The starting design was a 118-residue nanobody directed at a bacterial DUF5615 domain-containing protein, and it was modelled with all three CDRs and part of its framework against the target. Every structure and outcome described here was computed, and none was measured.

Target sequence: MKALLDMPVSVVLLDVLRTYGYEGVHAYQIGKERAPDRELLEIARREERVIITADLDFPRLLVLSGAEKPGVILFRGGNYSDREMSRLLERVLEEVPPDILECSICVVDRKRIRITRLPVGHKSR

Starting nanobody: EVQLVESGGGVVQPGGSLRLSCAASGFTVEDSTMYWYRQAAGIERELIATIFDEDLKVYVDSVKGRFTISRDNSENTMYLQMNSLRAEDTGLYYCARDAGDLTRDKYWGQGTLVTVSS

Predicted starting complex, target first:
Amino acid sequence: MKALLDMPVSVVLLDVLRTYGYEGVHAYQIGKERAPDRELLEIARREERVIITADLDFPRLLVLSGAEKPGVILFRGGNYSDREMSRLLERVLEEVPPDILECSICVVDRKRIRITRLPVGHKSR
Amino acid sequence: EVQLVESGGGVVQPGGSLRLSCAASGFTVEDSTMYWYRQAAGIERELIATIFDEDLKVYVDSVKGRFTISRDNSENTMYLQMNSLRAEDTGLYYCARDAGDLTRDKYWGQGTLVTVSS
């Protein structure tokens, strides 16, 4: 699994990813600290990265576009310390296979992990 | 057994309002991502609203500002408040829930008919 961290999330999450054998980059590291969410989505889709964020616009854009990628890990439920975010991400990486994370919206808070498979707006028969 | 039962459809004039209900059993609405779809005659079902949680709700542009998705966890029921209804809103309205974390399949209700006509 490869990940792209949005500006509001801590770079310490890169160390968590490495512990699981995963690769990650932070938006700051690639010069995208001011990039709009649509640009980060395009970079993540093109580079096959899961977005790690607390920004509600990423799920909204994915639902509205009917996109199959990128996957998103979304932190919900408050302002987390670096340690708290690290523990939440560890839970996600332990409990959810990377193949699912790459094509899903994964919402995580202190209580639970919820998975919504992409595409969300897929028309049903 | 998971079941979803829609109700609240009916005939209403343009500009009117309806509240649809989706009574759930076999799962907890609070723990689930849930959806409203609609189907006009001769068209495939289209997603119109998604609720991830009380603070994360997504609407398609055609209903945004007029429709509100919500849920009452104590009654295990999801709602769709539909205001400023238009003729284009006529159709069969379905609630849905994902069938599992590893699948795109959904559990569906039977649908409830909304007719907006003069």
């Amino acid at each position: 699994m490869k990940a792209l961290l949005d500006m509001p999330v801590s770079v310490v999450l890169l160390d968590v990813l490495r512990t699981y054998g995963y690769e990650g980059v932070h938006a700051y590291q690639i010069g995208k600290e001011r990039a709009p969410d649509r640009e980060l989505l395009e970079i993540a889709r093109r580079e096959e990265r899961v977005i790690i964020t607390a920004d509600l616009d990423f799920p909204r854009l994915l639902v509205l576009s009917g996109a199959e990628k990128p996957g998103v890990i979304l932190f919900r439920g408050g302002n987390y310390s670096d340690r708290e975010m690290s523990r939440l991400l560890e839970r996600v990486l332990e409990e959810v296979p990377p193949d699912i994370l790459e094509c899903s919206i994964c919402v995580v808070d202190r209580k639970r992990i919820r998975i919504t498979r992409l595409p969300v707006g897929h028309k049903s028969r | 057994e998971v079941q979803l039962v829609e109700s609240g459809g009916g005939v209403v004039q343009p500009g009117g309002s309806l509240r649809l209900s989706c009574a759930a059993s076999g799962f907890t609405v609070e723990d689930s991502t849930m959806y409203w779809y609609r189907q006009a005659a001769g068209i495939e079902r289209e997603l119109i609203a998604t609720i991830f949680d009380e603070d994360l709700k997504v609407y398609v542009d055609s209903v945004k500002g007029r429709f509100t998705i919500s849920r009452d966890n104590s009654e295990n029921t999801m709602y769709l408040q539909m205001n400023s209804l238009r003729a284009e809103d006529t159709g069969l309205y379905y609630c849905a829930r994902d069938a599992g974390d590893l699948t795109r399949d959904k559990y569906w209700g039977q649908g409830t008919l909304v007719t907006v006509s003069s």

Residues are numbered sequentially along each chain, without an antibody numbering scheme. In CDR2, the binder's F52, L56 and V58 covered a largely hydrophobic surface that included target L56, P59, V63, L64 and I105, while D53 formed salt bridges with target R76 and R114. In CDR1, D31 paired with target R112, and Y35 joined framework L47 against target V120. CDR3 lay along target I100, I115 and R117. Each variant below was compared with its parent, the best design up to that point.

The mutation L102Y, in CDR3, was computed to be favorable. The leucine had rested against target I100 and made a backbone hydrogen bond to target R117. Tyrosine kept these interactions and also reached target P97 and I115, although binder D101 lost its contact with I115 and binder R104 its hydrogen bond to the backbone of target L118. The larger ring probably covered this hydrophobic patch more fully. This variant became the parent.

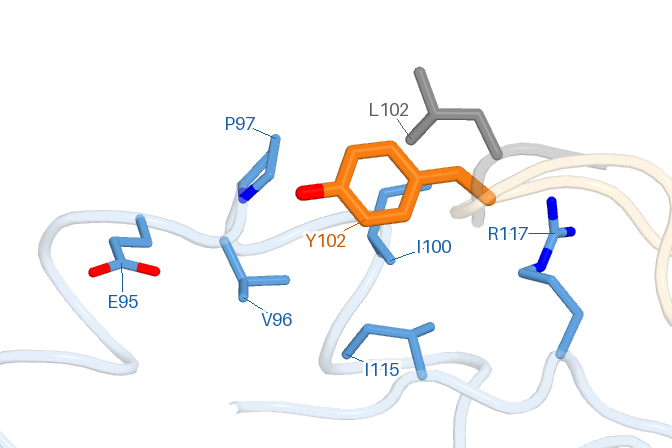
L102Y, with the old side chain in gray, the new one in orange and target residues, including P97, I100, I115 and R117, in blue. Dashes in these pictures mark polar contacts in a single prediction; the discussion ignores those that don't recur across predictions.

R104I, further along CDR3, left the score essentially unchanged. In the parent, the arginine lay against target R117 and P119 and donated a hydrogen bond to the P119 backbone. Isoleucine stayed against R117 and exchanged P119 for target H122, while binder W108 met target S124. The gains and losses may have offset each other, and the parent was kept.

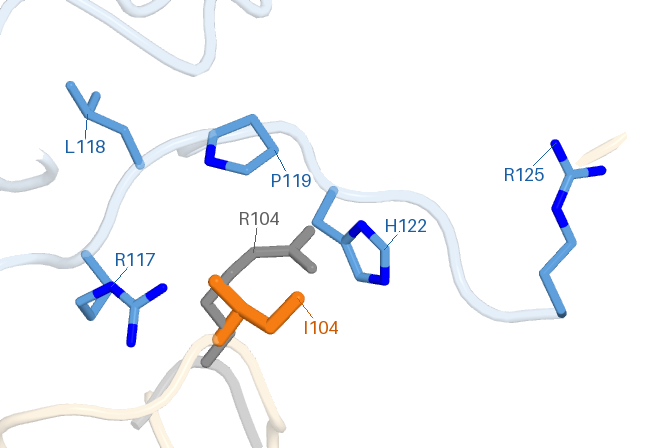
R104I beside target R117, P119 and H122.

With L56R in CDR2, the modelled interface deteriorated sharply. The binder's leucine had nestled against target L56 and P59. The arginine variant could not be placed reliably on the target, so its contacts are unknown. A plausible reading is that a positive charge suited neither the nonpolar patch nor the nearby target R60 and R76.

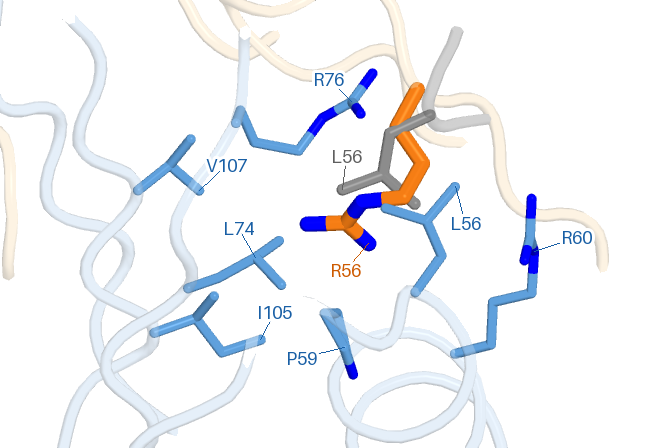
L56R, laid onto the parent's pose, with target L56, P59, R60 and R76.

At the same position, L56Q underperformed in silico. Glutamine still touched target L56 but lost the leucine's contact with target P59. Together with the arginine result, this suggests that the site prefers a hydrophobic side chain, with a neutral polar group costing less than a positive one. Leucine was retained.

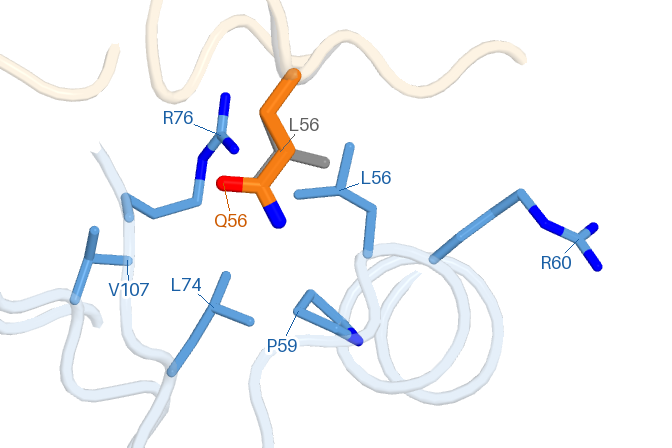
L56Q among target L56, P59, R60 and L74.

The CDR3 mutation T103S was superior by the score. Threonine and serine alike only grazed target R117, so the direct contacts do not explain the gain. Elsewhere, the binder's framework W108 came to rest on target S124, perhaps because removing a methyl group let the loop settle differently. T103S was carried forward with L102Y.

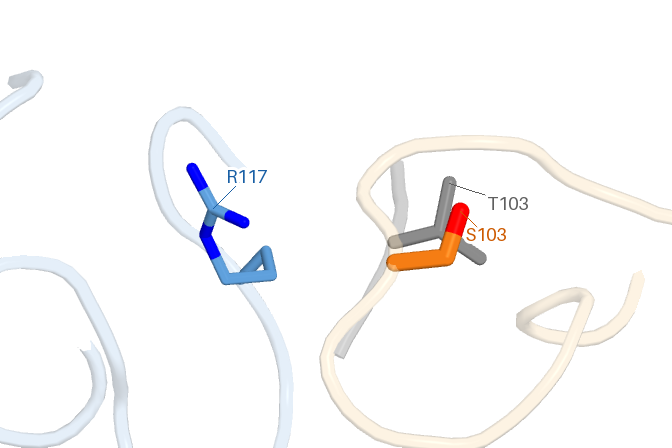
T103S next to target R117.

Y35S, in CDR1, was expected to give a much weaker binder. The tyrosine had leaned on target V120, whereas serine made no lasting contact with the target. A new contact between binder T33 and target T116 did not compensate. Serine keeps a hydroxyl group but lacks the ring, and was probably too short to reach the valine.

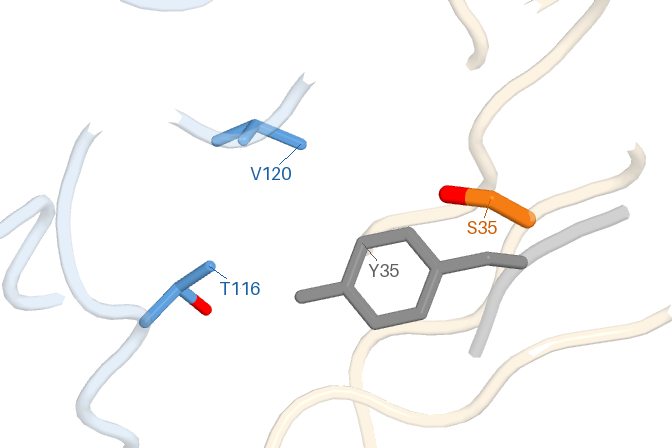
Y35S with target T116 and V120.

Reversing a CDR3 charge with K106D was computed to be unfavorable. The lysine had only brushed target V120, and the aspartate was just as loosely associated with target K123 and S124. Other binder residues gained contacts: T33 with target T116, and Y35 and Y37 with target G121. These changes leave the result unexplained, and they show that added contacts need not make a better design.

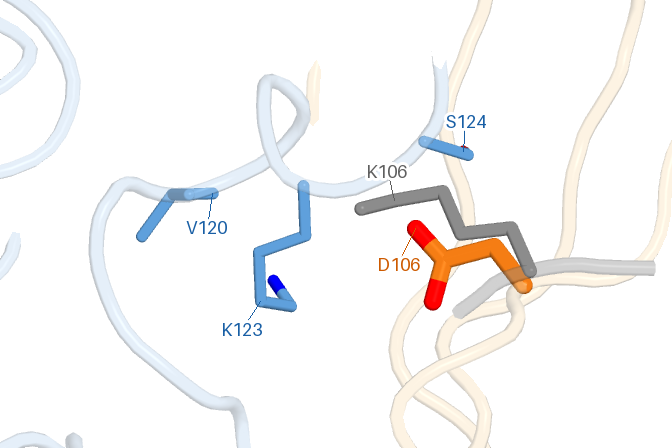
K106D near target V120, K123 and S124.

The CDR2 variant D53E performed about as well as its parent in silico. Glutamate preserved the aspartate's salt bridges to target R76 and R114 and added some packing against R76. The negative charge appeared to matter more here than the length of the side chain carrying it. With no clear gain, aspartate stayed.

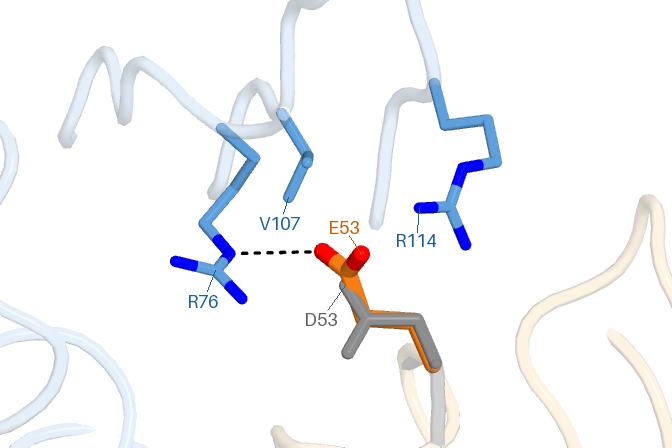
D53E with target R76, V107 and R114.

F52D, also in CDR2, was far inferior by the score. Phenylalanine had sat against target V63 and I105, with its backbone hydrogen-bonded to target R114. Aspartate gave up all of this for a salt bridge to target R76. Its neighbors rearranged too: binder D53 traded target R76 for R112, binder L56 left target P59, and binder T33 lost its hydrogen bond to target T116. Even on an arginine-rich surface, a charge pair seemed a poor substitute for an aromatic ring on nonpolar residues.

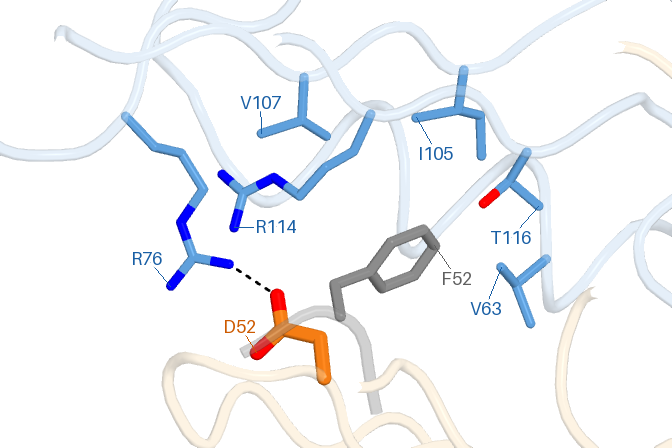
F52D amid target V63, R76, I105 and R114.

Introducing D98Y into CDR3 caused a large deterioration of the modelled interface. The aspartate had made only glancing contact with target I115 and T116, and no dependable binding arrangement emerged for the tyrosine variant. There may have been too little room for the ring, or the aspartate may have helped to shape the loop.

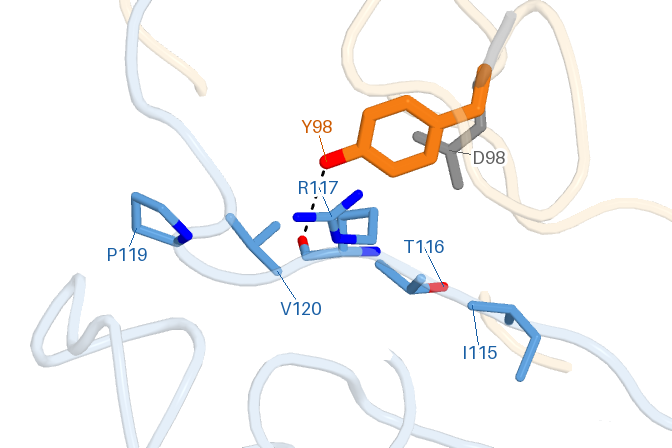
D98Y with target I115, T116, R117 and V120.

The CDR3 variant Y102E underperformed by a wide margin in silico. In this parent, the tyrosine spread across target V96, P97, I100 and I115 and formed a hydrogen bond with the backbone of target E95. Glutamate kept only the I100 contact and the backbone hydrogen bond to target R117. The likely costs were lost hydrophobic coverage and a charge placed against a nonpolar surface.

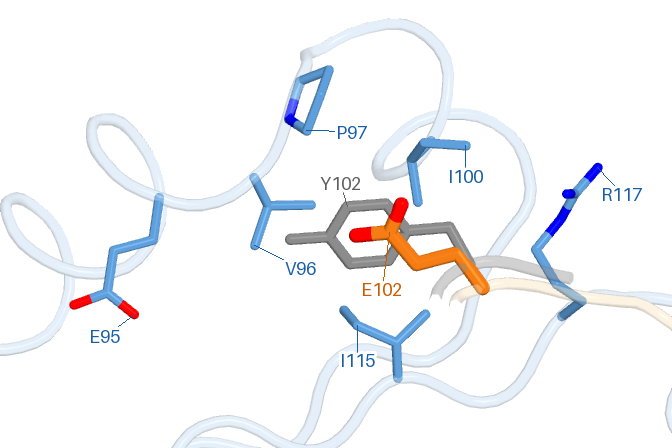
Y102E facing target E95, V96, P97, I100 and I115.

R104P was computed to be roughly neutral. Proline maintained the contact of this CDR3 position with target R117 and removed a positive charge that had sat close to it, while binder E44 gained a contact with target K123. Since isoleucine had been tolerated too, the arginine side chain seemed to contribute little on balance. The mutation was not carried forward.

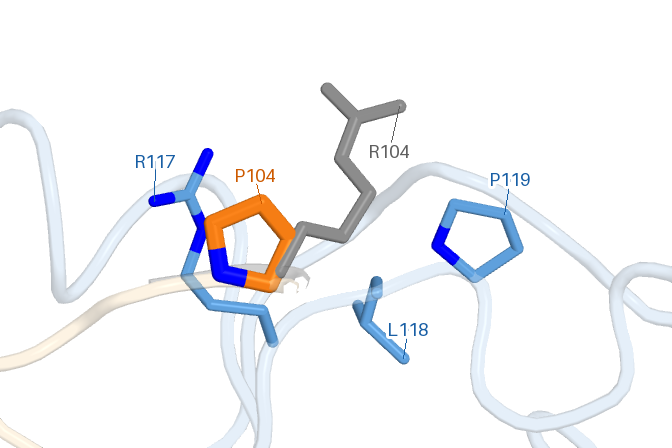
R104P alongside target R117, L118 and P119.

Y102A was expected to weaken binding greatly. Alanine kept the backbone hydrogen bond to target R117 but lost everything the tyrosine side chain had done at target E95, V96, P97, I100 and I115. Further away, binder E44 gained a salt bridge to target K123, and binder W108 left target S124. Because alanine adds no charge, the result suggests that losing the tyrosine side chain was costly in itself.

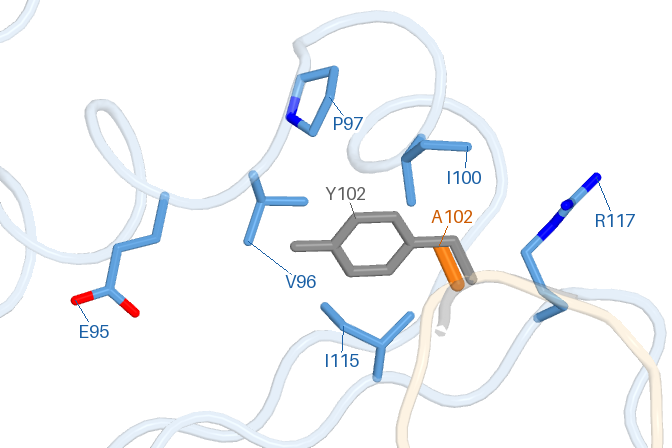
Y102A with target P97, I100, I115 and R117.

The modelled interface deteriorated with K57G in CDR2. Lysine and glycine each made only marginal contact with target R60, so the contacts offer no explanation. One possibility is that glycine loosened the backbone between binder L56 and V58, both of which rested on the target.

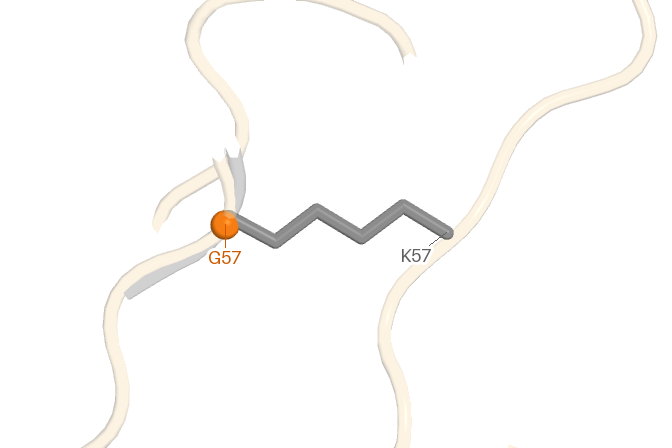
K57G in close-up, with no target residue near enough to be drawn.

At the next CDR2 position, V58W was computed to be strongly unfavorable. Valine had fitted against target R60, V63 and L64 on a helix. Tryptophan kept R60 and V63 but lost L64, and binder Y35 came away from target V120. The bulky indole may have propped the surfaces apart where a compact side chain had let them close.

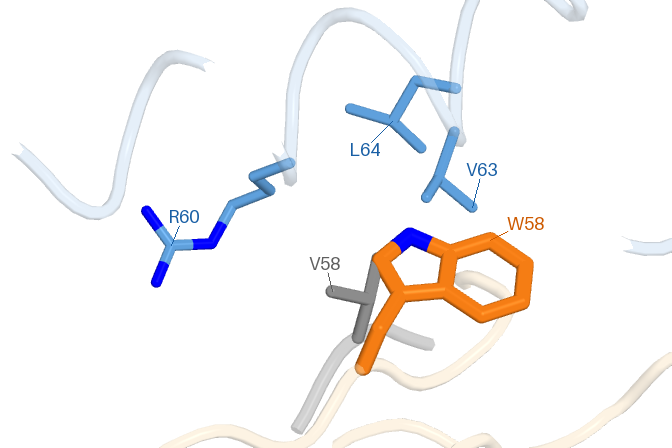
V58W against target R60, V63 and L64.

By the score, the CDR3 variant D98I was markedly inferior. Isoleucine only skimmed target I115, where aspartate had lightly touched I115 and T116. Binder E44, R45 and K106 found new polar interactions around target H122 and K123, while binder W108 lost target S124. The direct contacts do not account for so large a drop. As tyrosine had also fared badly, the position may need a small or acidic side chain.

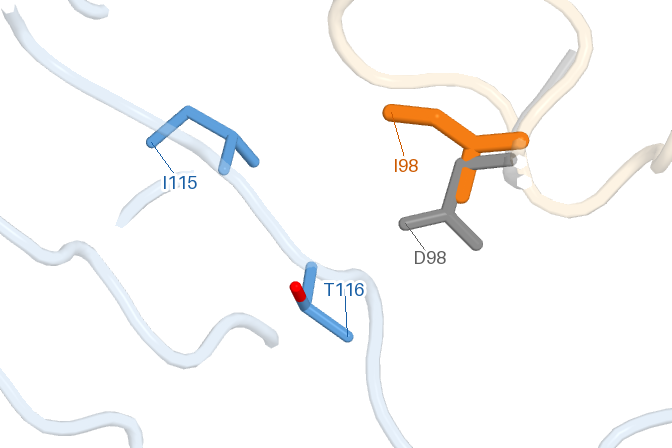
D98I beside target I115 and T116.

D55E, in CDR2, outperformed the parent in silico. The aspartate had hovered near target L56, R60 and R76 without firmly engaging them, whereas glutamate formed a salt bridge with R76. Binder E44 also paired with target K123, and the hydrogen bond from binder T33 moved from target T116 to R114. The extra methylene probably brought the charge within reach, which would explain why the same exchange did little at binder position 53, where the salt bridges already existed. D55E joined the parent.

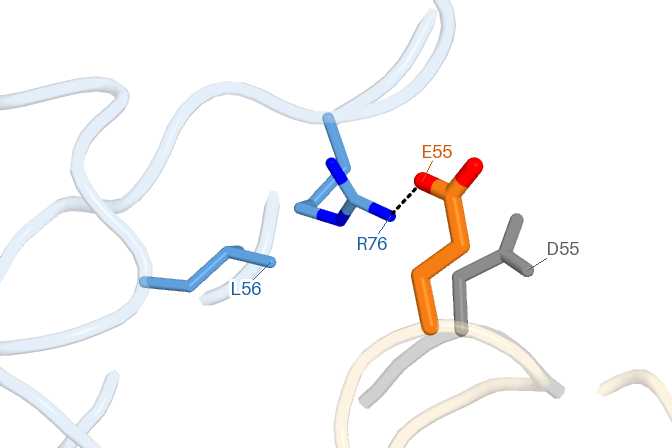
D55E with target L56 and R76.

With Y102V in CDR3, the design was expected to be a far weaker binder. Valine retained the contact with target I100 and the backbone hydrogen bond to target R117, but lost target P97 and I115 and the hydrogen bond to target E95. Among other shifts, binder T33 lost its hydrogen bond to target R114, and binder W108 its contact with target S124. Hydrophobic character alone appeared insufficient, since only tyrosine, of the residues tried here, spanned the patch.

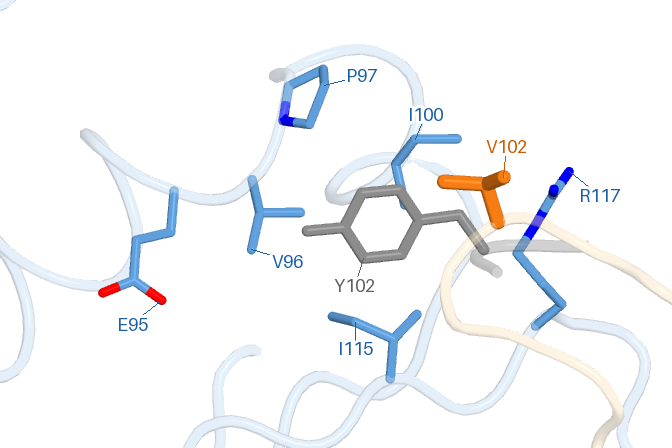
Y102V among target E95, P97, I100, I115 and R117.

The best design overall combined D55E, Y102 from the L102Y mutation, and T103S. It was far superior to the starting design by the score, and its interface was predicted with confidence.

Final nanobody: EVQLVESGGGVVQPGGSLRLSCAASGFTVEDSTMYWYRQAAGIERELIATIFDEELKVYVDSVKGRFTISRDNSENTMYLQMNSLRAEDTGLYYCARDAGDYSRDKYWGQGTLVTVSS

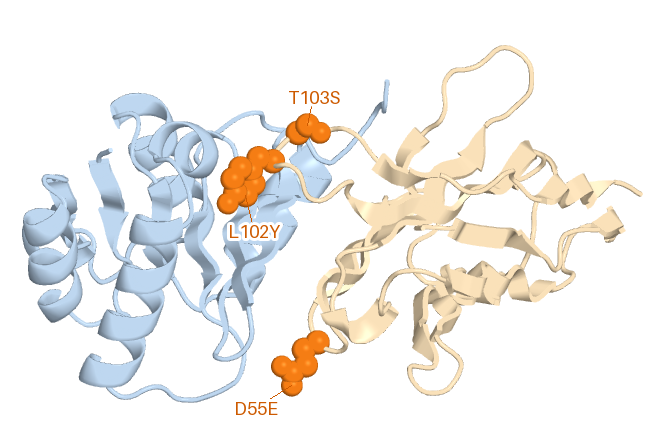
The whole final complex, with the target in pale blue, the binder in pale orange and the side chains that differ from the start as orange spheres.

Against this target, the predictions favored a binder with well-fitted hydrophobic side chains in three places. In CDR3, a tyrosine at position 102 covered target P97, I100 and I115 and reached the backbone of target E95. In CDR2, an aromatic F52, an aliphatic L56 and a compact V58 matched the surface around target P59, V63, L64 and I105. In CDR1, the large side chain of Y35 reached target V120. Around these patches, acidic binder residues met the target's basic ones: D53 and E55 at R76, D31 at K111 and R112, and E44 at K123, although D31 and E44 were never varied. Either acid served at binder position 53, while position 55 did better with the longer glutamate.

The predictions also favored serine at binder position 103 and keeping binder K57, D98 and K106, even though these barely met the target when they were varied; D98 did form a hydrogen bond with target T116 in the final model. Binder position 104 accepted quite different side chains. The changes to avoid, by the same predictions, were small or acidic replacements for the binder's aromatic contacts, a polar or positive residue at position 56, and a bulky hydrophobic residue at position 58 or 98.